Scientist: The target is trans-aconitate 2-methyltransferase from Micromonosporaceae.

Target sequence: MNTSISTAINRRAWDRQARLALPDDRPMTPGRVEWTQYPGHGPGIELFGEVSGLTVAELGCGSGDNLAPLALRGAECVGVDVAPLQITRARTRWGHLPIRFQCADARIFLARTHPLDICFSIFGAVGLCPPGQLLPLISRHLRPGGRLLFSVPHPRWLGSRRTMMRLADGSRLPVARWTSGPQGWRAAVTASGLRCLEVEAIDSPTGEVCCLLVSAQRAGGGSSA

Starting minibinder: NIIEEIKELMKKLESHPKGKELAEYLKEDLEEYMEDYKKGLLSEETAEEYIEMFYFYLEEIKK

A model of the two together, with the target as the first chain:
């Protein structure tokens, strides 16, 4: 599938989701970092470690809810989403925090950014952009020792969701996804030049696998080759 | 003029053999974008960011 077509498909779906949510948006208080499809479930912000003074980018930030807690902890935050109304949502919800929100394709953002300490994606651009294009760009734009953290749906959880997204009003829209099991994501991360530290399959509250959580690191300055 | 620039980019996409399908997806996006803009849901900064995506798409289909 042409990458620009898949981006347009995904942009439309997430903009329509944002339009349904916008009437209820208001300034918010930061909550929990949510890595899975199930609020309150699985790990949280602790996966980032200490973030004060670090430059952190979320690729596919949506409403900004997962980035806001990092800003509260002193990270220099930027949230990127291809969908303009998601950025409107994020600015409405978090305009009182020192977060930069930018409407952009993640690949355009990465080509123009200064090096990052942490890049992350929670059901965001990783898995919604071709990994063969996106992951090498992330690798090149992390500082030595910088980290990539992301979660994606497990293929077994997706079913019809692999190609369709259901909105709150009951409508359904196509989505373009790149999906893999644990070994496929480890291979994609390694091929991008990053060291894959962990690929964890997380079970839903009812015990069925729901997502994969991946951590990776760019080699340190003295050891990168 | 952002509107006219987007229209020119759409013409270029439509005329390219690899760009026609993408242009069909983007026409609906543009219509929704203009409606959202009229409602005050989008800033000028977001409008500029949006047009940069069209330039990126045009370059991608040439590869």
């Amino acid at each position: 599938m042409n990458t620009s077509i898949s981006t347009a498909i995904n942009r439309r779906a997430w903009d329509r989701q944002a339009r349904l949510a916008l009437p209820d948006d208001r300034p918010m208080t930061p909550g929990r970092v949510e890595w899975t499809q199930y609020p309150g479930h699985g790990p949280g912000i602790e996966l980032f470690g200490e973030v004060s003074g670090l430059t952190v980018a979320e690729l596919g930030c949506g409403s900004g809810d997962n980035l806001a807690p990092l800003a509260l902890r002193g990270a220099e935050c930027v949230g990127v989403d291809v969908a303009p109304l998601q950025i409107t949502r994020a600015r409405t919800r978090w305009g009182h925090l020192p977060i930069r929100f930018q409407c952009a394709d993640a690949r355009i953002f990465l080509a123009r950014t200064h090096p990052l300490d942490i890049c992350f994606s929670i059901f965001g651009a990783v898995g919604l952009c071709p990994p063969g294009q996106l992951l090498p760009l992330i690798s090149r734009h992390l500082r030595p020792g910088g980290r990539l953290l992301f979660s994606v749906p497990h293929p077994r959880w997706l079913g019809s969701r692999r190609t369709m997204m259901r909105l709150a009003d009951g409508s359904r829209l196509p989505v373009a996804r790149w999906t893999s099991g644990p070994q496929g994501w480890r291979a994609a991360v390694t091929a991008s030049g990053l060291r894959c530290l962990e690929v964890e399959a997380i079970d839903s509250p009812t015990g069925e696998v729901c997502c994969l959580l991946v951590s990776a690191q760019r080699a340190g300055g003295g050891s990168s080759a | 003029n952002i509107i006219e620039e987007i229209k020119e980019l759409m013409k270029k996409l439509e005329s390219h053999p690899k760009g026609k399908e993408l242009a069909e997806y983007l026409k609906e996006d543009l219509e929704e974008y203009m409606e959202d803009y009229k409602k005050g849901l989008l800033s000028e900064e977001t409008a500029e960011e949006y047009i940069e995506m069209f330039y990126f798409y045009l370059e991608e289909i040439k590869k």

Nothing here is measured; every structure and every effect on binding is a model's prediction.

In the first round, what does E32W do to the interaction? The binder's Glu32, on helix 2, forms salt bridges with the target's Arg16 and Arg19.

Colleague: It is predicted to loosen it, and no reliable pose emerges. Tryptophan is bulky and uncharged, so it probably cannot replace an acid between two arginines. The starting design remains the incumbent, our best so far.

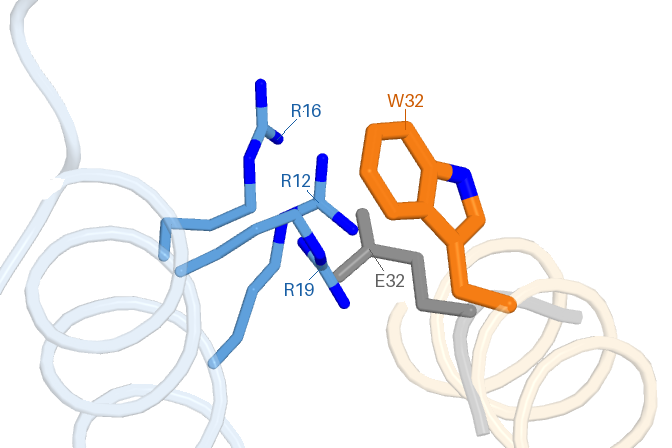
E32W laid onto the earlier pose near target Arg12, Arg16 and Arg19, with the old side chain gray, the new orange and target residues blue. Throughout, dashed lines are the polar contacts of just the one model drawn; some don't hold up in repeat predictions, and the text doesn't count them.

Scientist: Do E28V, F56V and E60A together make the binder stick better? Glu28 on helix 2 pairs with target Arg12. On helix 3, Phe56 rests against target Arg107 and Ile108, while Glu60 grazes Ser4 and Arg107.

Colleague: No, predicted binding is worse, and the placement is uncertain. Losing a salt bridge and an aromatic surface could both matter, but their effects can't be separated.

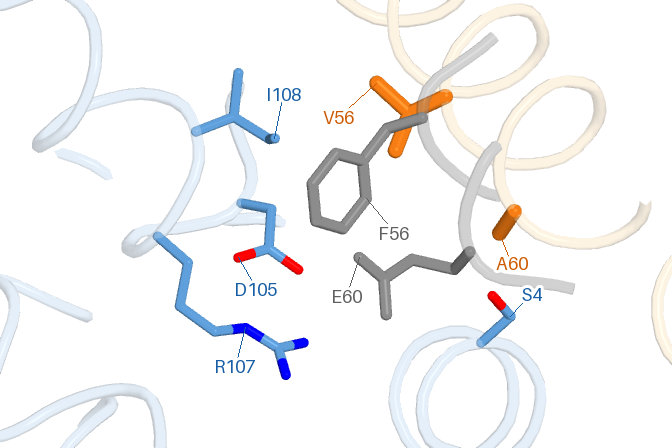
F56V and E60A with target Ser4, Asp105, Arg107 and Ile108.

Scientist: What's the outcome of E21V? Glu21, on helix 2, touches target Ile5.

Colleague: No meaningful shift is predicted, so the incumbent stays. Valine still touches Ile5, suggesting that this contact needs no charge. Binder Glu60 also gains a hydrogen bond to the target's Ser4 backbone.

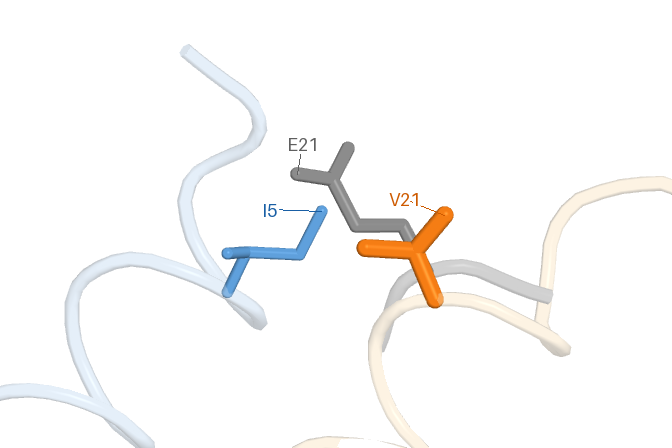
E21V beside target Ile5.

Scientist: After L26K, D29T and E49M, is binding more or less avid? On helix 2, Leu26 touches target Ala8, and Asp29 pairs with Arg11 and lies against Arg12. Glu49 on helix 3 contacts target Gln102 and Cys103, hydrogen-bonding to the latter's backbone.

Colleague: Far less avid, the prediction suggests, with no dependable pose. Removing two acids and adding a lysine probably suits this arginine-rich surface poorly, though no single mutation can be blamed.

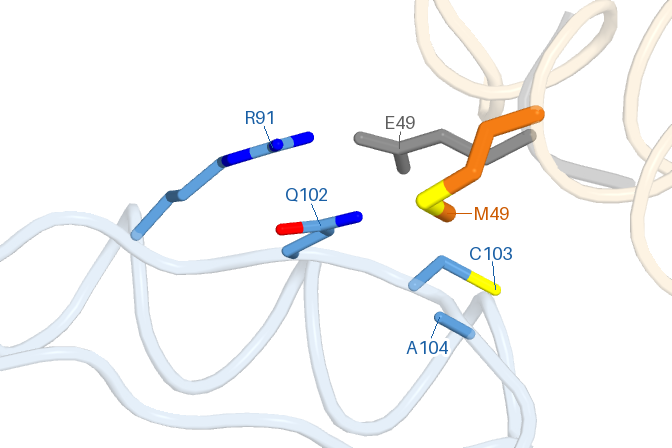
E49M laid onto the earlier pose near target Arg91, Gln102, Cys103 and Ala104.

Scientist: Which direction does binding move with E52S? Glu52, on helix 3, forms a salt bridge with target Arg112.

Colleague: Nowhere; computed binding stays flat, and the incumbent stands. Serine makes no lasting target contact, so that bridge seems dispensable.

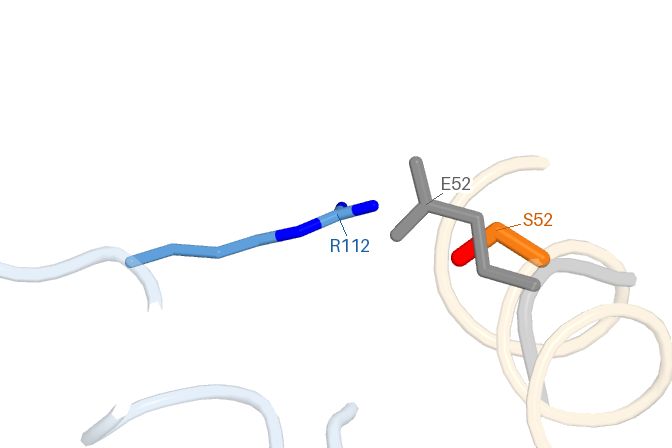
E52S beside target Arg112.

Scientist: Which way does G19H push binding? Gly19 sits in a binder loop without steady target contact.

Colleague: Upward in the prediction, making this the incumbent. Histidine doesn't engage the target either. Elsewhere, binder Tyr57 gains a hydrogen bond to target Asp105, while binder Glu21 and Glu32 let go of target Ile5 and Arg19, respectively. The loop may settle differently, but the contacts don't clearly explain the gain.

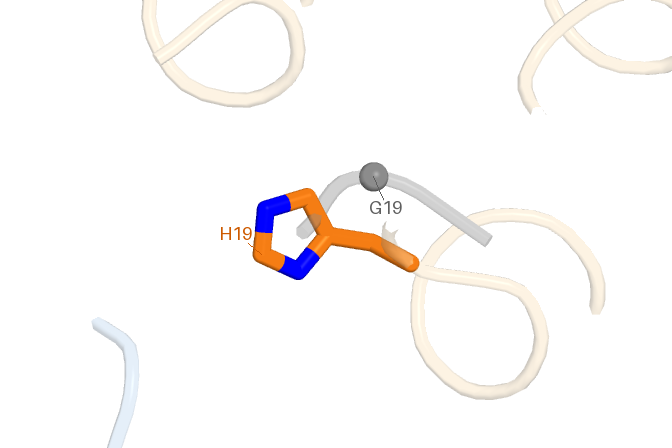
G19H, with no target residue close enough to draw.

Scientist: What does E28A do to the interaction? Glu28 has its salt bridge with target Arg12.

Colleague: It loosens the modelled interaction and is dropped. Alanine only brushes Arg12, so the lost charge pair is the likely cost.

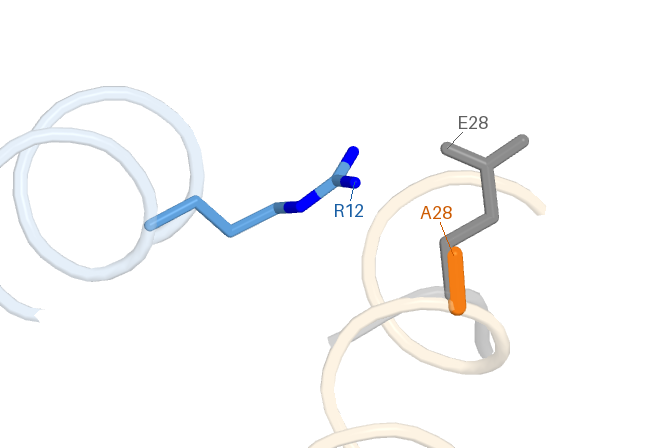
E28A beside target Arg12.

Scientist: Does F56W make the binder stick better? Phe56 now lies against target Ile108 and Arg112.

Colleague: No, predicted binding stays roughly where it was, and phenylalanine is kept. Tryptophan covers target Arg107 and Ile108, while binder Glu60 loses its hydrogen bond to target Ser4. Either ring seems adequate for this patch.

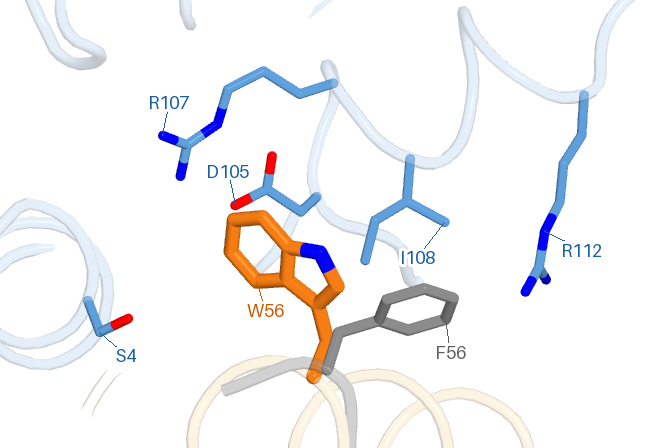
F56W with target Arg107, Ile108 and Arg112.

Scientist: What's the outcome of L42A, F56E and Y57K? Loop residue Leu42 touches target Pro84 and Leu85. On helix 3, Phe56 meets target Ile108 and Arg112, while Tyr57 touches target Thr7 and Arg11 and hydrogen-bonds to Asp105.

Colleague: A large predicted reduction, without a trustworthy pose. Three large packing side chains become small or charged, plausibly stripping away too much nonpolar contact at once.

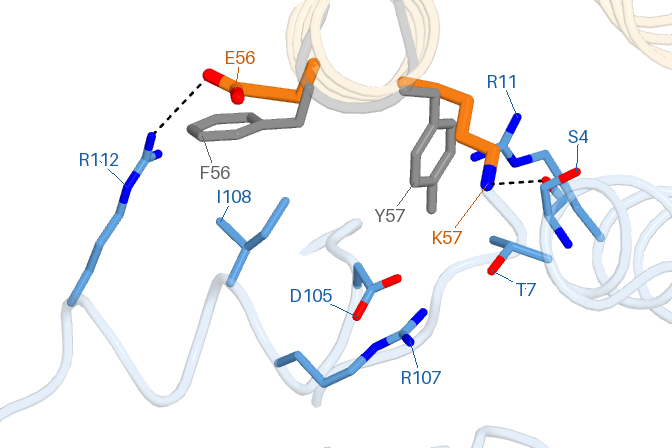
Y57K and F56E with target Thr7, Arg11, Asp105, Ile108 and Arg112.

Scientist: After D36Q, is binding more or less avid? Asp36 on helix 2 pairs with target Arg19 and touches Leu85, but sits near the target's similarly charged Asp15.

Colleague: Less avid, according to the model. Glutamine hydrogen-bonds to Asp15 and still touches Leu85, but the salt bridge goes, and binder Lys39 now sits near target Arg19. Balancing that arginine apparently matters more than relieving repulsion between the acids.

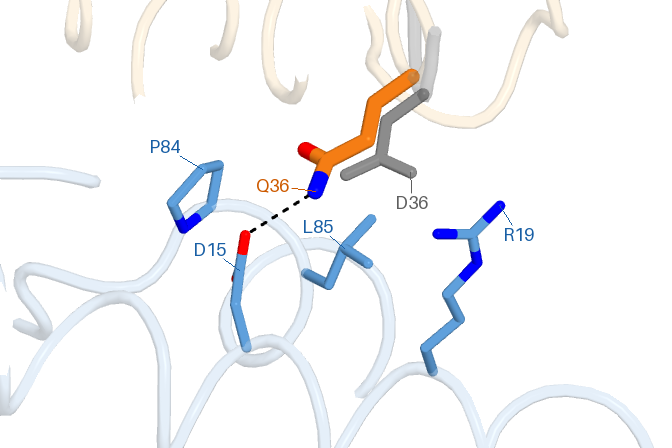
D36Q with target Asp15, Arg19, Pro84 and Leu85.

Scientist: Where does binding move with A23G, L41I and L42I? Ala23 on helix 2 has no stable target contact. In the loop, Leu41 touches target Leu85 and makes a backbone hydrogen bond to Thr88, while Leu42 meets target Pro84 and Leu85.

Colleague: Sharply upward in the prediction, so all three join the incumbent. Gly23 stays out of contact, Ile41 only skims the target, and Ile42 keeps Leu85. Binder Asp29 gains a bridge to target Arg12 as binder Glu32 loses one. Binder Tyr33 now touches and hydrogen-bonds to target Asp15, while binder Asp36 leaves Asp15 and Leu85. Helix 2 may be seated better, though no mutation can take individual credit.

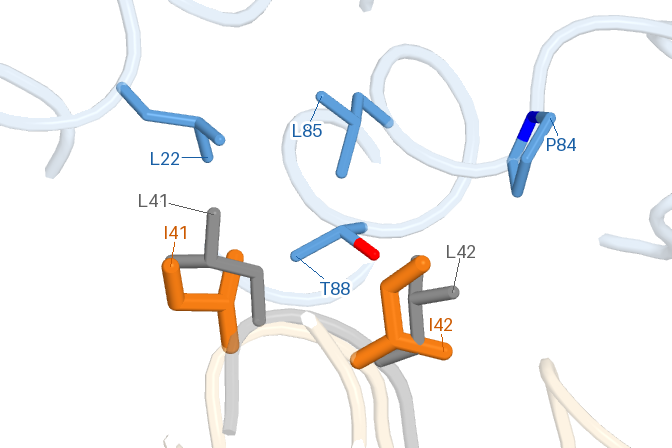
L42I and L41I with target Leu22, Pro84, Leu85 and Thr88.

Scientist: Which way does D29A push binding? Asp29 now bridges target Arg11 and Arg12.

Colleague: Steeply downward, the model predicts, and it finds no convincing pose. Alanine can pair with neither arginine, which suggests that this acid is an anchor.

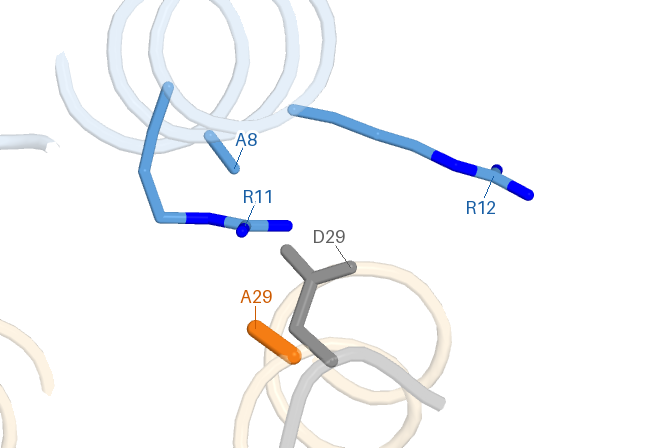
D29A with target Ala8, Arg11 and Arg12.

Scientist: What does Y50I do to the interaction? Tyr50, on helix 3, rests on target Pro84.

Colleague: It tightens the predicted interaction and joins the incumbent. Isoleucine still meets Pro84, while binder Ile42 and Met53 lose packing against target Leu85 and Asp105, respectively. A compact hydrophobic residue may fit better, but the contacts alone don't explain it.

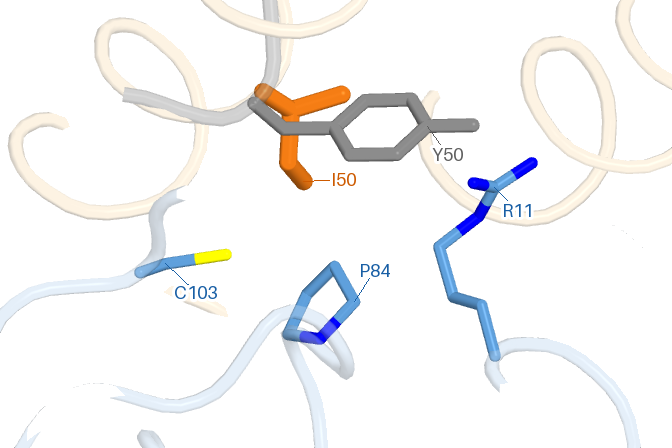
Y50I with target Arg11, Pro84 and Cys103.

Scientist: Do L22F, E28D and Y57E make it stick better? The binder's Leu22, on helix 2, touches target Ser4 and Ile5. Glu28 pairs with target Arg12, and Tyr57 touches target Thr7 and Asp105, hydrogen-bonding to the latter.

Colleague: No, expected binding is about the same, so the incumbent stays. Phe22 adds contact with target Ala8, the shorter Asp28 loses Arg12, and Glu57 takes over the bridge to target Arg11 from binder Asp29. Gains and losses may cancel.

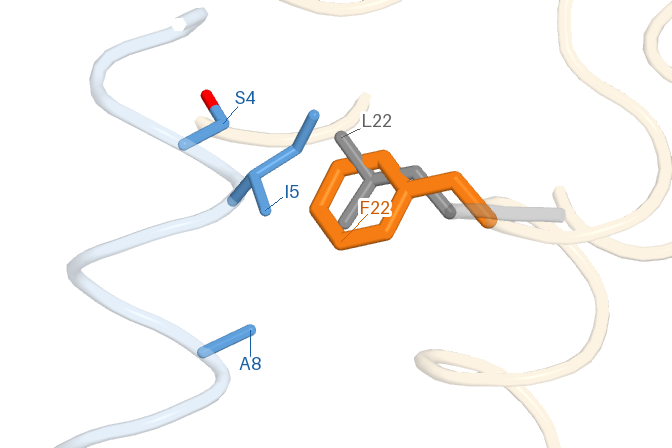
L22F with target Ser4, Ile5 and Ala8.

Scientist: What's the outcome of E52Q? Glu52 still pairs with target Arg112.

Colleague: No meaningful computed shift, and it isn't kept. Like serine, glutamine has no persistent target contact, again suggesting that the bridge adds little.

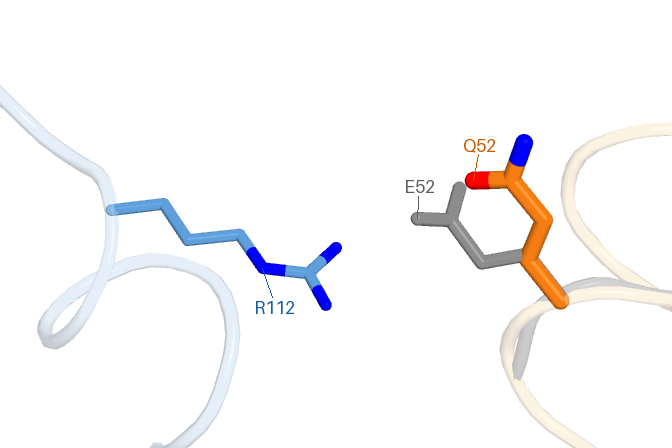
E52Q beside target Arg112.

Scientist: After I42P, E45R and Y57F, is binding more or less avid? Ile42 grazes target Leu85 and Thr88, Glu45 on helix 3 pairs with target Arg91, and Tyr57 meets target Thr7 and Asp105.

Colleague: Far less avid in the model, and the pose changes. Pro42 has no steady contact, Arg45 lies against the similarly charged target Arg12, and Phe57 lands on target Ile9, Thr163, Pro174 and Val175. Charge reversal opposite Arg91, a constrained loop and the missing hydroxyl could each disfavor the earlier pose.

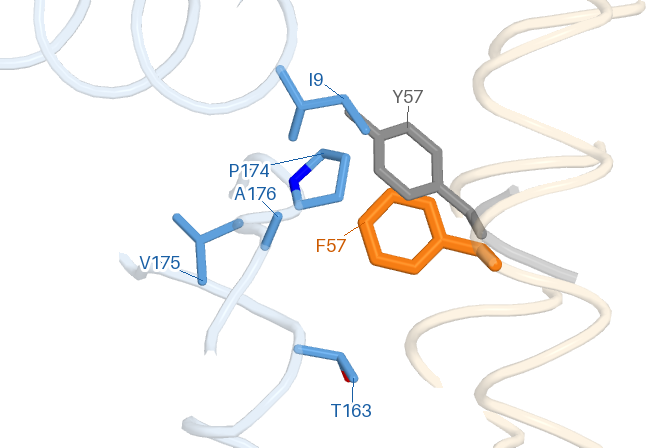
Y57F, with the old binder laid onto the new pose, near target Ile9, Thr163, Pro174 and Val175.

Scientist: Where does binding move with E49Q? Glu49 now pairs with target Arg91, besides touching Gln102 and Cys103 and bonding to the Cys103 backbone.

Colleague: Nowhere; predicted binding is flat, and the incumbent holds. Glutamine loses the salt bridge but keeps both interactions with Cys103, so hydrogen bonding may matter more than charge here. New hydrogen bonds from binder Tyr33 and the Ile41 backbone to target Arg11 and Thr88, respectively, could also compensate.

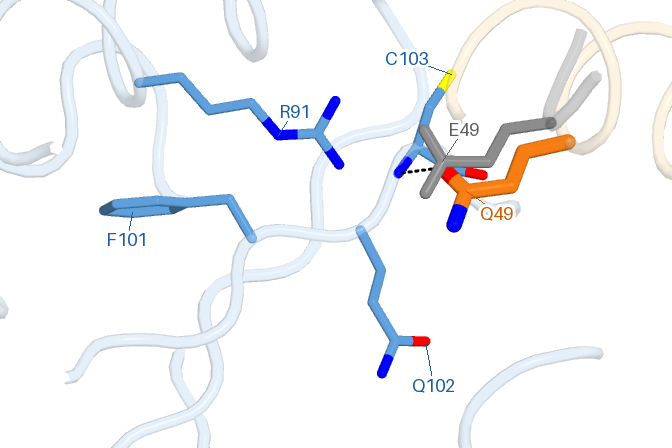
E49Q with target Arg91, Phe101, Gln102 and Cys103.

Scientist: Which way do Y25M, I42Y and E49K push binding? Tyr25 on helix 2 lies against target Ala8 and Arg12, with a backbone hydrogen bond to the latter. Ile42 skims target Leu85 and Thr88, and Glu49 holds target Arg91, Gln102 and Cys103.

Colleague: Far downward, by prediction. Met25 keeps only Ala8, Tyr42 still just skims its neighbors, and Lys49 touches Cys103 without the hydrogen bond or salt bridge. A positive charge near target Arg91 and reduced packing at binder position 25 are both plausible causes.

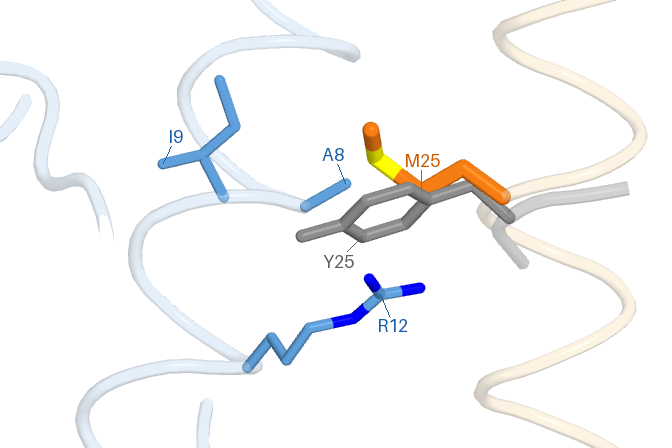
Y25M with target Ala8, Ile9 and Arg12.

Scientist: Which design comes out best overall?

Colleague: The incumbent carrying G19H, A23G, L41I, L42I and Y50I. It is predicted to bind far better than the start, with a confidently modelled interface.

Its sequence: NIIEEIKELMKKLESHPKHKELGEYLKEDLEEYMEDYKKGIISEETAEEIIEMFYFYLEEIKK

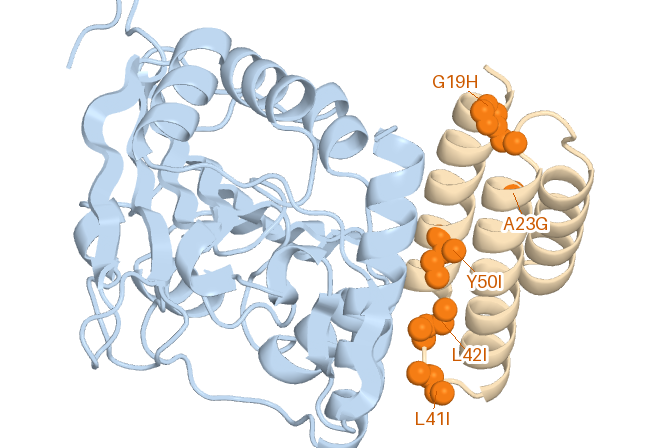
The whole final complex, target pale blue and binder pale orange, with side chains that differ from the start as orange spheres.

Scientist: So what does this target want from a binder?

Colleague: The predictions favor acids facing its arginines. On binder helix 2, Asp29 has the strongest case, pairing with target Arg11 and Arg12. Glu28, Glu32 and Asp36 support it, meeting target Arg12, Arg16 and Arg19, respectively. On helix 3, Glu45 and Glu49 face target Arg91, although glutamine serves at 49, keeping the bond to the target's Cys103 backbone. The charge at 52 looks optional.

They also favor nonpolar packing, with isoleucine over tyrosine at 50 against target Pro84, and either phenylalanine or tryptophan at 56 against target Ile108. Binder Tyr25, Tyr33, Met53 and Tyr57 add contacts, though no round isolates them. His19 and the combination of Gly23, Ile41 and Ile42 seem to help indirectly.

The predictions argue against removing those helix 2 acids, and against combinations that put positive charges opposite the target's arginines or strip several packing side chains at once.